Scientist: The target is a probable GTP pyrophosphokinase from Rhodobacterales.

Target sequence: MGQIGKAFELALAAHAGQSDRAGAPYIGHVARVAASIPDGPDAETAQVVALLHDVVEDTDVTLETIEREFGPGIAATVDALTHREDEPPEDYHARIKADPLAITVKCADLEDNSDPARLAVLPDVTRKRLEQKYAATRAALEE

Starting minibinder: MDELEAFFDAAFSLDDIDESLRRIFKNARKARKFYKGEELEKRLAELREDLEEFVEKVIEEREAEQ

In silico complex, binder last:
């Protein structure tokens, strides 16, 4: 099985039973993020990272497992995308900005999270807070 | 259901998840390379629907095995 299929299978099992904020299966989010990765020499690697980008943050999957199954490069980019407990936003964004592949994946992640159709089902206060957060994150990554 | 949708459904297989996802992802990248504006948005919407349908079928298959 190629790396994309392997990553999808791991993410599917890890996110089993998890829902996004709109109530849809979480695996759909990471699949859409992977599908929105732009063309380029690193596109397939970025798609693997996109499928895996929340498994360490939101599940029991460890960076050790990612490194073993996908190698140190993919594991380092997943680590850069994994927000740590009590980590200030500026430190998290700095780790992402130090990794061009993480920037690519994070931008695709923000696009899926900012989808008007997905945000429209949320209460107004939550939707406006998230829109503000995503705009601030996008601005920070562009600095 | 028109013939294009039936053909497209037949081209994606739960037996080879890696090939099916790589094909969808590759087609999305090709669409961005060769199309612009409204035509691009139409093709990306169709590919998103195919992805969502494929993911739903995989989930259904795995739940049926439990």
């Amino acid at each position: 099985m190629g790396q994309i299929g392997k990553a999808f299978e791991l993410a599917l099992a890890a996110h089993a039973g998890q829902s996004d904020r709109a109530g849809a299966p979480y695996i759909g989010h990471v699949a859409r993020v992977a599908a929105s990765i732009p063309d380029g020499p690193d596109a397939e690697t970025a798609q693997v990272v996109a499928l895996l980008h929340d498994v360490v943050e939101d599940t029991d999957v460890t960076l050790e497992t990612i490194e073993r199954e996908f190698g140190p490069g993919i594991a380092a980019t997943v680590d850069a995308l994994t927000h740590r407990e009590d980590e200030p936003p500026e430190d998290y964004h700095a780790r992402i900005k130090a990794d061009p592949l993480a920037i690519t994946v994070k931008c695709a992640d923000l696009e899926d999270n900012s989808d008007p159709a997905r945000l429209a089902v949320l209460p107004d206060v939550t939707r406006k807070r998230l829109e503000q957060k995503y705009a601030a994150t996008r601005a920070a990554l562009e600095e | 259901m028109d013939e294009l949708e039936a053909f497209f459904d037949a081209a994606f297989s739960l037996d080879d998840i890696d090939e099916s996802l790589r094909r969808i992802f590759k087609n999305a990248r090709k669409a961005r390379k060769f199309y612009k504006g409204e035509e691009l948005e139409k093709r990306l919407a169709e590919l998103r629907e195919d992805l969502e349908e494929f993911v739903e079928k995989v989930i259904e298959e795995r739940e049926a095995e439990q």

Colleague: The structures and binding effects here are model predictions, so experiments might show something different.

Scientist: The first step makes F25Y and R29L in binder helix 2. Phe25 rests against target Ile4, Ala34, Ala35 and Gln47, while Arg29 salt-bridges target Asp39 and hydrogen-bonds to Gln47. What is the expected affinity change?

Colleague: A large decrease, so the starting design remains our reference, the best so far. No reliable bound structure emerges. Burying a hydroxyl or losing the arginine's polar contacts could be responsible.

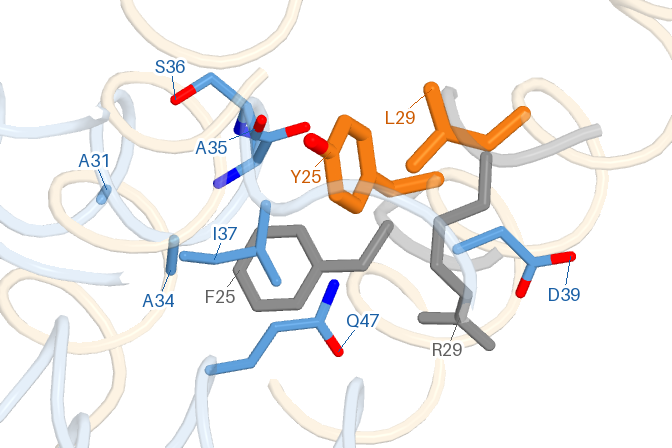
F25Y and R29L are overlaid on the earlier pose near target Ala34, Ala35, Asp39 and Gln47, with old side chains gray, new ones orange and target residues blue. These views use one predicted model apiece and draw its polar contacts as dashes; the discussion ignores those that don't recur across predictions.

Scientist: Next come L21Y and R22N in helix 2. Both old residues touch target Ile4, and Leu21 also meets target Phe8. Is predicted binding tighter or looser?

Colleague: Much looser. Binder Tyr21 keeps those contacts and reaches target Leu51, but Asn22 only grazes Ile4, and binder Arg32 loses its hydrogen bond to target Ala35. The bulkier ring may displace the helix.

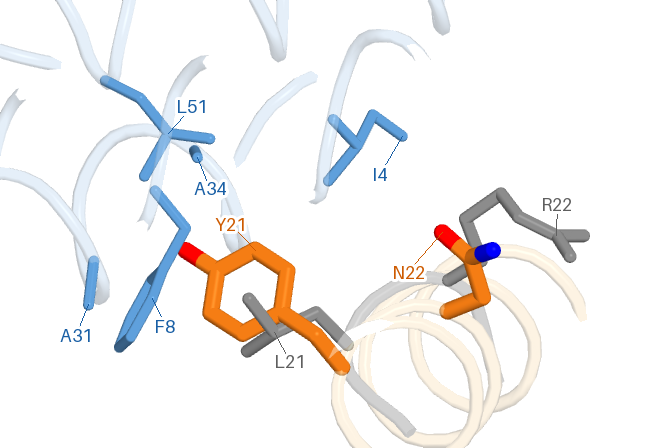
L21Y and R22N are shown with target Ile4, Phe8 and Leu51.

Scientist: Now D18E and R29H, in the same helix. Asp18 hydrogen-bonds to the backbone of target Ile4 and Gly5, and Arg29 pairs with target Asp39. Is this predicted to weaken binding?

Colleague: No, to strengthen it, and both edits enter the reference. Binder Glu18 keeps those backbone bonds, while His29 trades the salt bridge for hydrogen bonds to the backbone of target Ile37 and Asp39. A compact polar ring may suit that loop better than a long, flexible arginine.

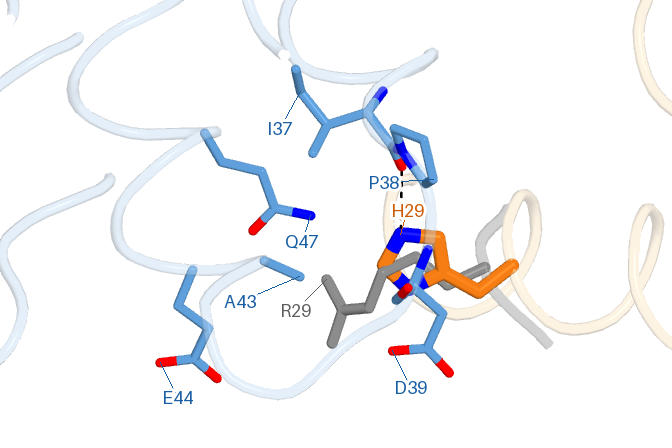
R29H is shown beside target Ile37, Pro38 and Asp39.

Scientist: Take M1H and A28D. Binder Met1 has no lasting target contact, and Ala28 in helix 2 grazes target Ala35. How is affinity expected to change?

Colleague: It falls sharply, with no dependable placement of the binder. I suspect a carboxylate is poorly accommodated so near the target's backbone, though the edits aren't separated.

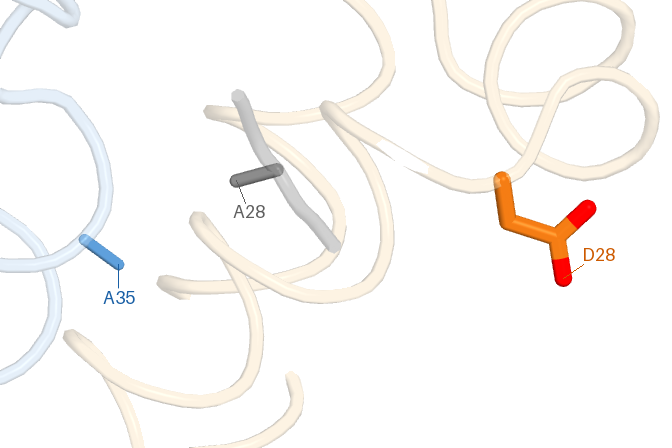
A28D is overlaid on the earlier pose beside target Ala35.

Scientist: Suppose A28D, beside target Ala35, comes with E52D instead. Glu52 in binder helix 3 has no regular target partner. Tighter or looser in the prediction?

Colleague: Far looser, again without a trustworthy structure. The shared edit makes Asp28 the likelier cause, perhaps because its charge must shed water with nothing to pair with.

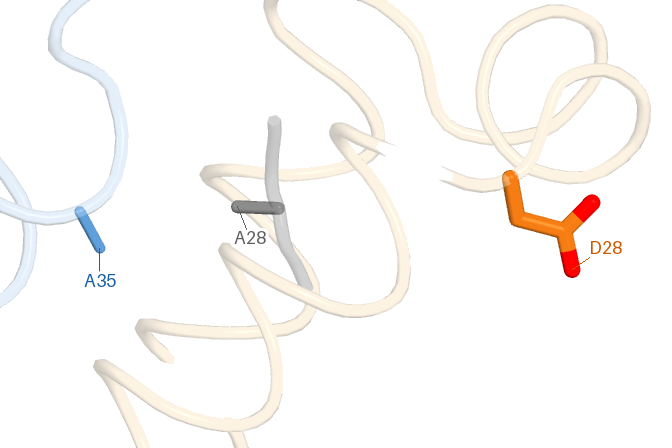
A28D and target Ala35 are shown using the earlier pose.

Scientist: Consider F8R and R62W. The binder's own Phe8, in helix 1, has no stable target contact, and Arg62 in helix 3 salt-bridges target Glu9. Is modelled binding weaker?

Colleague: Just equivalent, so neither edit is kept. Binder Trp62 lies against target Leu12, Ala13 and Ala16, while Arg8 takes over the bridge to Glu9. Binder Val55 loses target Phe8, so gains and losses may cancel.

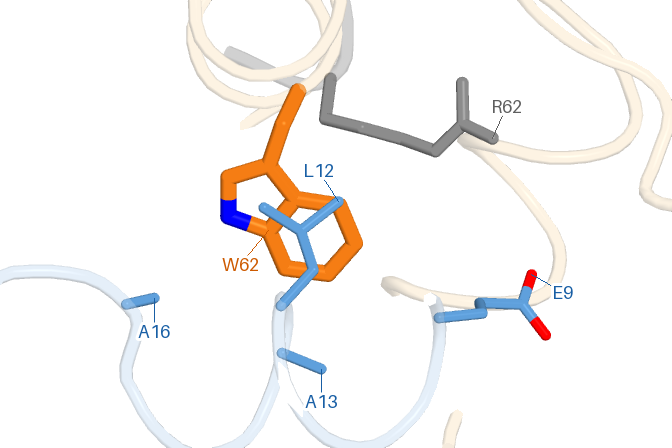
R62W is shown with target Glu9, Leu12, Ala13 and Ala16.

Scientist: This step combines F12L, E18Q, F25L and F54W. Binder Phe12 is in a loop off the interface, Glu18 bonds to the target backbone, Phe25 sits by target Ala34 and Ala35, and Phe54 in helix 3 meets target Phe8. What happens to expected affinity?

Colleague: It drops steeply, and the binding arrangement becomes uncertain. Resizing two interface rings while removing a charge could spoil the fit, but no single edit can be blamed.

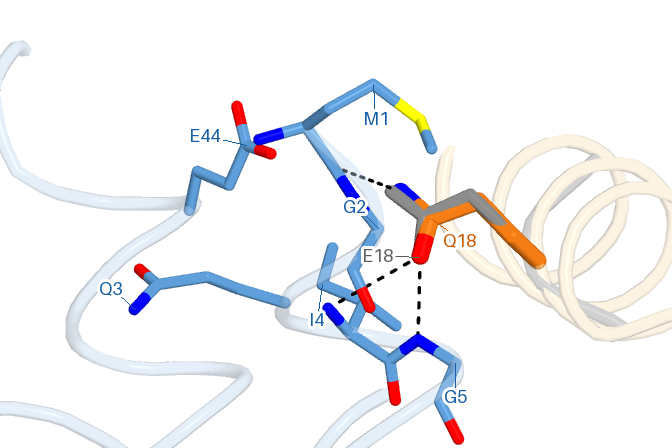
E18Q is shown near target Gly2, Ile4 and Gly5.

Scientist: Then L14F, L21F, F25M and R32E, all in helix 2. On the target, Leu14 touches Gly5, Leu21 and Phe25 share Ile4, and Arg32 skims Ala35 and Ser36. Is the predicted grip tighter or looser?

Colleague: Much looser. Binder Phe21 adds target Ala31 and Leu51, but Met25 retains only target Gln47, and Phe14 and Glu32 make no lasting contact. Losing the ring's broad packing at 25 plausibly contributes.

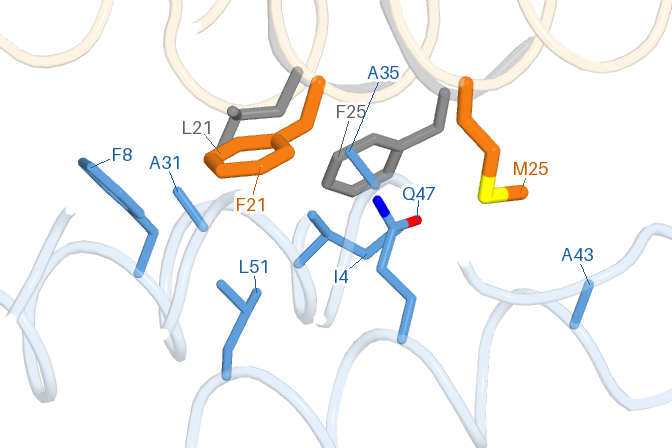
F25M and L21F are shown with target Ile4, Phe8, Ala31 and Gln47.

Scientist: Next are K30L in helix 2 and L51I, V58A and R62W in helix 3. Lys30 has no regular target partner, Leu51 touches target Ala31 and Arg32, Val58 meets target Phe8, and Arg62 pairs with target Glu9. Does computed binding weaken?

Colleague: It strengthens, and all four edits join the reference. Binder Trp62 covers target Leu12, Ala13 and Ala16, Ile51 keeps target Arg32, and Ala58 keeps target Phe8. Binder Val55 shifts to target Gly28, while Leu30 stays off the interface. R62W brought no gain alongside F8R, so perhaps the accompanying edits help helix 3 settle.

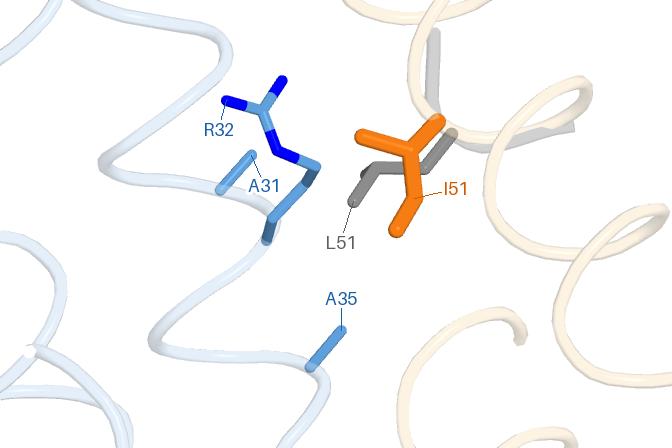
L51I is shown with target Ala31, Arg32 and Ala35.

Scientist: Now E18H and I59A. Glu18 holds the backbone of target Ile4 and Gly5, near the like-charged Glu44. Binder Ile59 in helix 3 contacts target Pro25 and Ile27. What affinity change is expected?

Colleague: A large decrease. Binder His18 preserves the backbone bonds, but Ala59 loses both partners and only brushes target Leu12. That suggests lost hydrophobic packing, although the histidine may also cost something.

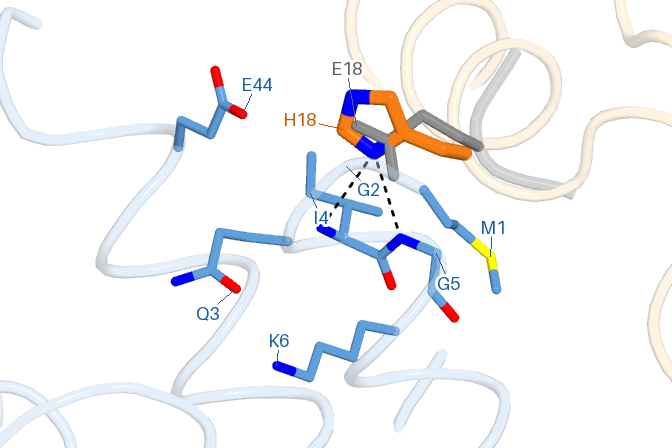
E18H is shown with target Ile4, Gly5 and Glu44.

Scientist: What about L14V, D15E, F25S and I59R? Leu14 touches target Met1 and Glu9, and Asp15 grazes that methionine. Phe25 fills the patch around target Ala34, and Ile59 meets target Pro25 and Ile27. Tighter or looser, as modelled?

Colleague: Far looser, with no convincing complex. Putting polar side chains on two largely nonpolar patches is a likely reason.

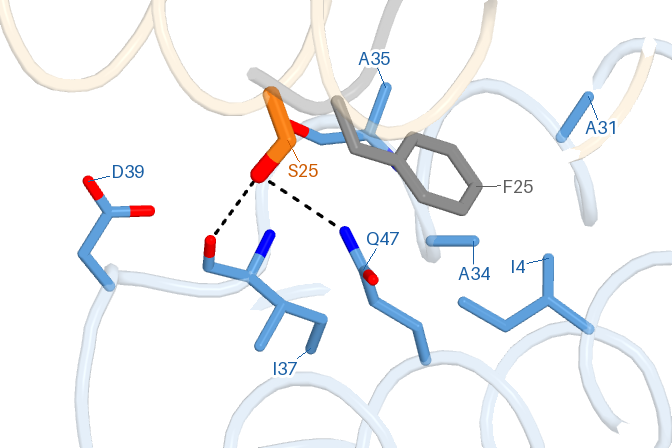
F25S is shown with target Ile4, Ala34, Ala35 and Gln47.

Scientist: F25K and F54Y change the binder rings touching target Ile4 and Phe8, respectively. Is this a weaker binder in the prediction?

Colleague: Yes, much weaker, and its contacts can't be reliably assigned. Lysine would bring charge into a mostly hydrophobic site, and tyrosine adds a hydroxyl that may lack a partner.

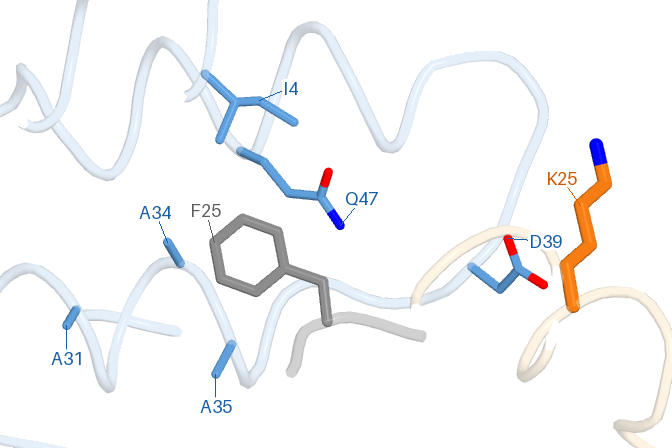
F25K is overlaid on the earlier pose near target Ile4, Ala34 and Ala35.

Scientist: Take L14Y and W62Y. Leu14 contacts target Met1 and Glu9, and Trp62 covers target Leu12, Ala13 and Ala16. Any expected affinity change?

Colleague: None to speak of, so the reference stands. Binder Tyr62 covers the same three residues, suggesting either aromatic ring serves. Tyr14 merely skims target Leu12, so the leucine's contacts seem dispensable.

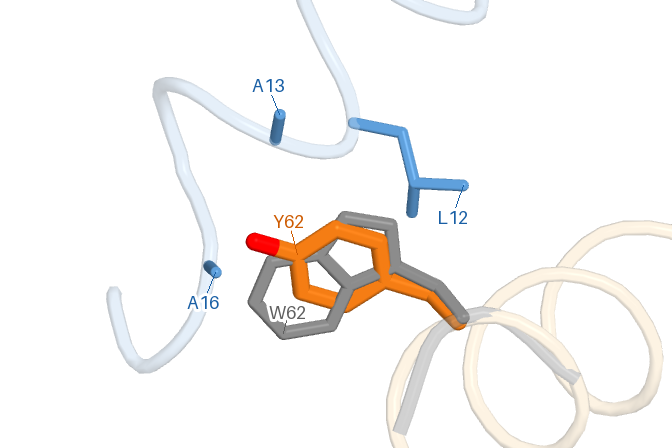
W62Y is shown against target Leu12, Ala13 and Ala16.

Scientist: Next, L14A and A31L in helix 2. Leu14 lies against target Met1 and Glu9, while binder Ala31 has no persistent target contact. Is predicted binding tighter or looser?

Colleague: Neither, and the edits aren't carried forward. Neither new residue engages the target consistently, which suggests both positions are peripheral.

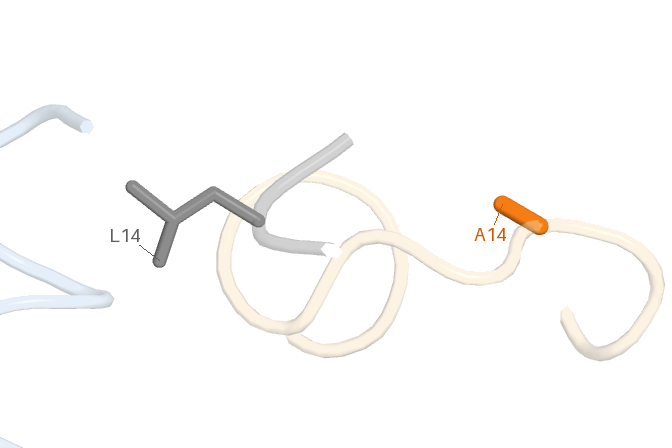
L14A is shown with the old binder overlaid on the new pose and no target residue near enough to draw.

Scientist: And L14A with E5R? That trims the same leucine and reverses a helix 1 charge with no regular target partner. Is binding expected to weaken?

Colleague: No, it stays comparable, and the reference is unchanged. Binder Ala14 touches target Met1 here, while Arg5 finds no partner, probably explaining why its charge matters little.

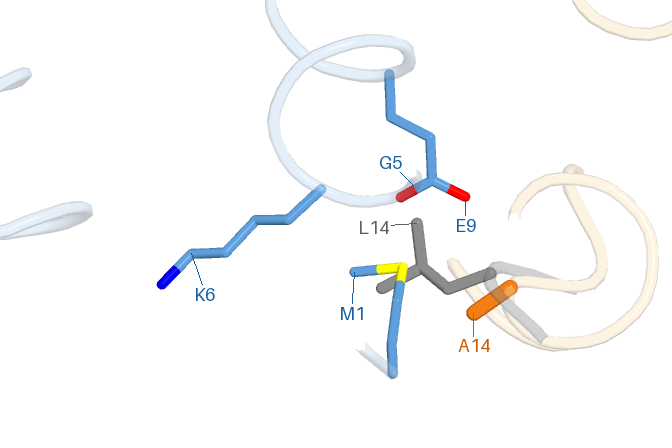
L14A is shown with target Met1, Gly5 and Glu9.

Scientist: This step makes D2P, I17N, A28S and E52D. Binder Asp2 and Glu52 lack stable target contacts, Ile17 in helix 2 touches target Phe8 and Glu9, and Ala28 grazes target Ala35. What is the expected effect on affinity?

Colleague: Essentially none, so nothing is kept. Binder Asn17 retains target Phe8 and hydrogen-bonds to Glu9, and Ser28 bonds to the backbone of target Ala35. Binder Asp52 and Arg32 form salt bridges with target Arg32 and Glu111, respectively. These polar contacts may only repay the cost of displacing water. Tolerance of E52D here also points to A28D as the earlier problem.

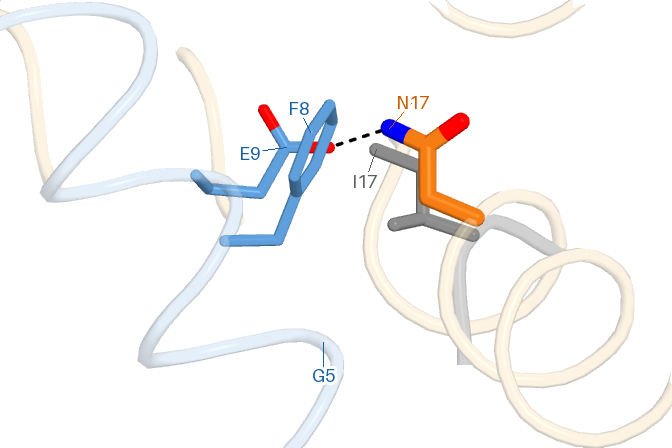
I17N is shown with target Gly5, Phe8 and Glu9.

Scientist: Now L21M, H29R, F54L and W62Y. Leu21 and Phe54 share target Phe8, His29 bonds to the backbone of target Ile37, and Trp62 covers the patch at target Leu12. Tighter or looser in the model?

Colleague: Much looser. Binder Met21 and Tyr62 keep their predecessors' contacts, with Met21 adding target Leu51. However, Leu54 leaves target Phe8, and Arg29 swaps the backbone bond for a salt bridge to target Asp39. Either loss could matter.

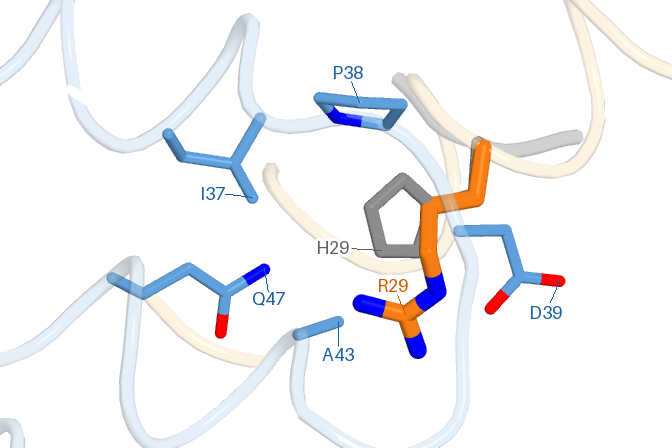
H29R is shown beside target Ile37, Pro38 and Asp39.

Scientist: Consider E18N, L21I, R32I and I59L. Binder Glu18 and Arg32 hydrogen-bond to the target backbone, Leu21 touches target Ile4 and Phe8, and Ile59 meets target Pro25 and Ile27. Is predicted binding weaker?

Colleague: Yes, by a wide margin, with no well-defined complex. Isoleucine at 32 cannot form a side-chain hydrogen bond, and altered branching at 21 and 59 may disturb packing, but the cause is unresolved.

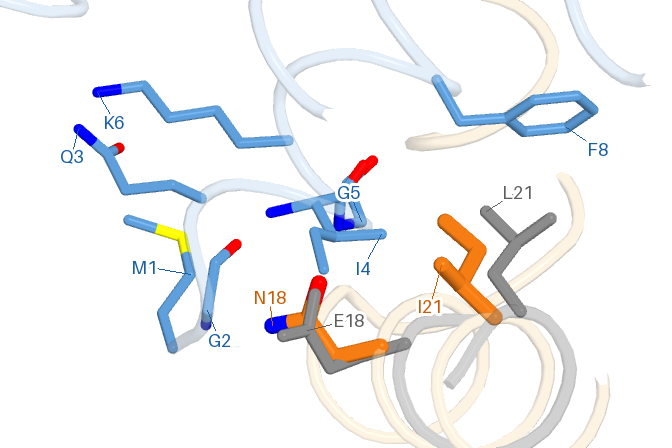
E18N and L21I are overlaid on the earlier pose near target Ile4, Gly5 and Phe8.

Scientist: L14A and E18D shorten the leucine beside target Met1 and Glu9 and the glutamate holding target Ile4 and Gly5. What affinity change is expected?

Colleague: Nothing appreciable, so the reference stays. Binder Ala14 touches target Met1, and Asp18 keeps both backbone bonds. Either acid seems adequate, which hints that R29H drove the gain it shared with D18E.

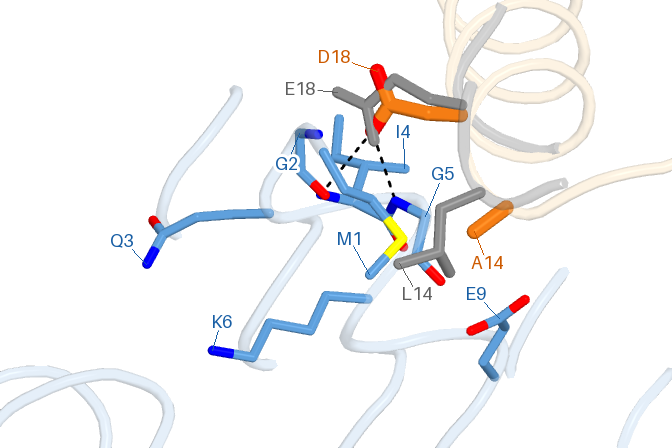
E18D and L14A are shown with target Met1, Ile4, Gly5 and Glu9.

Scientist: Which design is best overall?

Colleague: The one carrying D18E, R29H, K30L, L51I, V58A and R62W. It is predicted to bind far better than the start, with a confidently modelled interface.

Its sequence: MDELEAFFDAAFSLDDIEESLRRIFKNAHLARKFYKGEELEKRLAELREDIEEFVEKAIEEWEAEQ

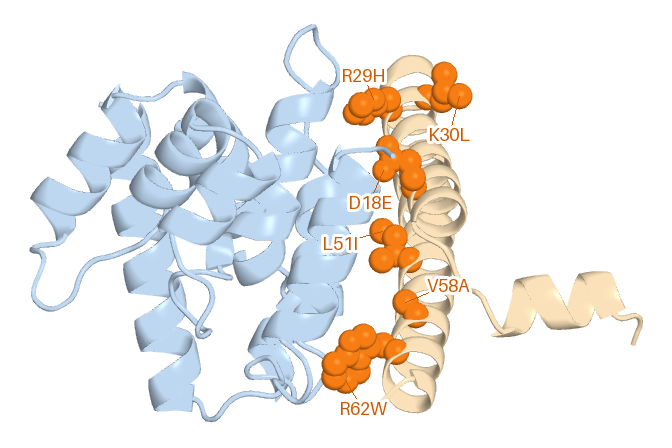
The whole final complex shows the target in pale blue and the binder in pale orange, with side chains that differ from the start as orange spheres.

Scientist: So what does this target want from a binder?

Colleague: The predictions favor a hydrophobic face on two helices, edged by hydrogen bonds to the target backbone. On binder helix 2, that means Leu21 against target Ile4 and Phe8, and Phe25 against target Ile4, Ala34 and Ala35. Around them, Glu or Asp at 18, His29 and Arg32 hold the backbone at target Ile4 and Gly5, Ile37, and Ala35, respectively.

On helix 3, they favor Phe54 against target Phe8, Ile59 against target Pro25 and Ile27, and Trp or Tyr at 62 over target Leu12, Ala13 and Ala16. Binder position 14 is permissive, and extra salt bridges need not help.

They argue against aspartate at 28, replacing Leu21, Phe25, Phe54 or Ile59, and giving up the acid at 18. Those edits always came with others, so each individual warning remains an inference.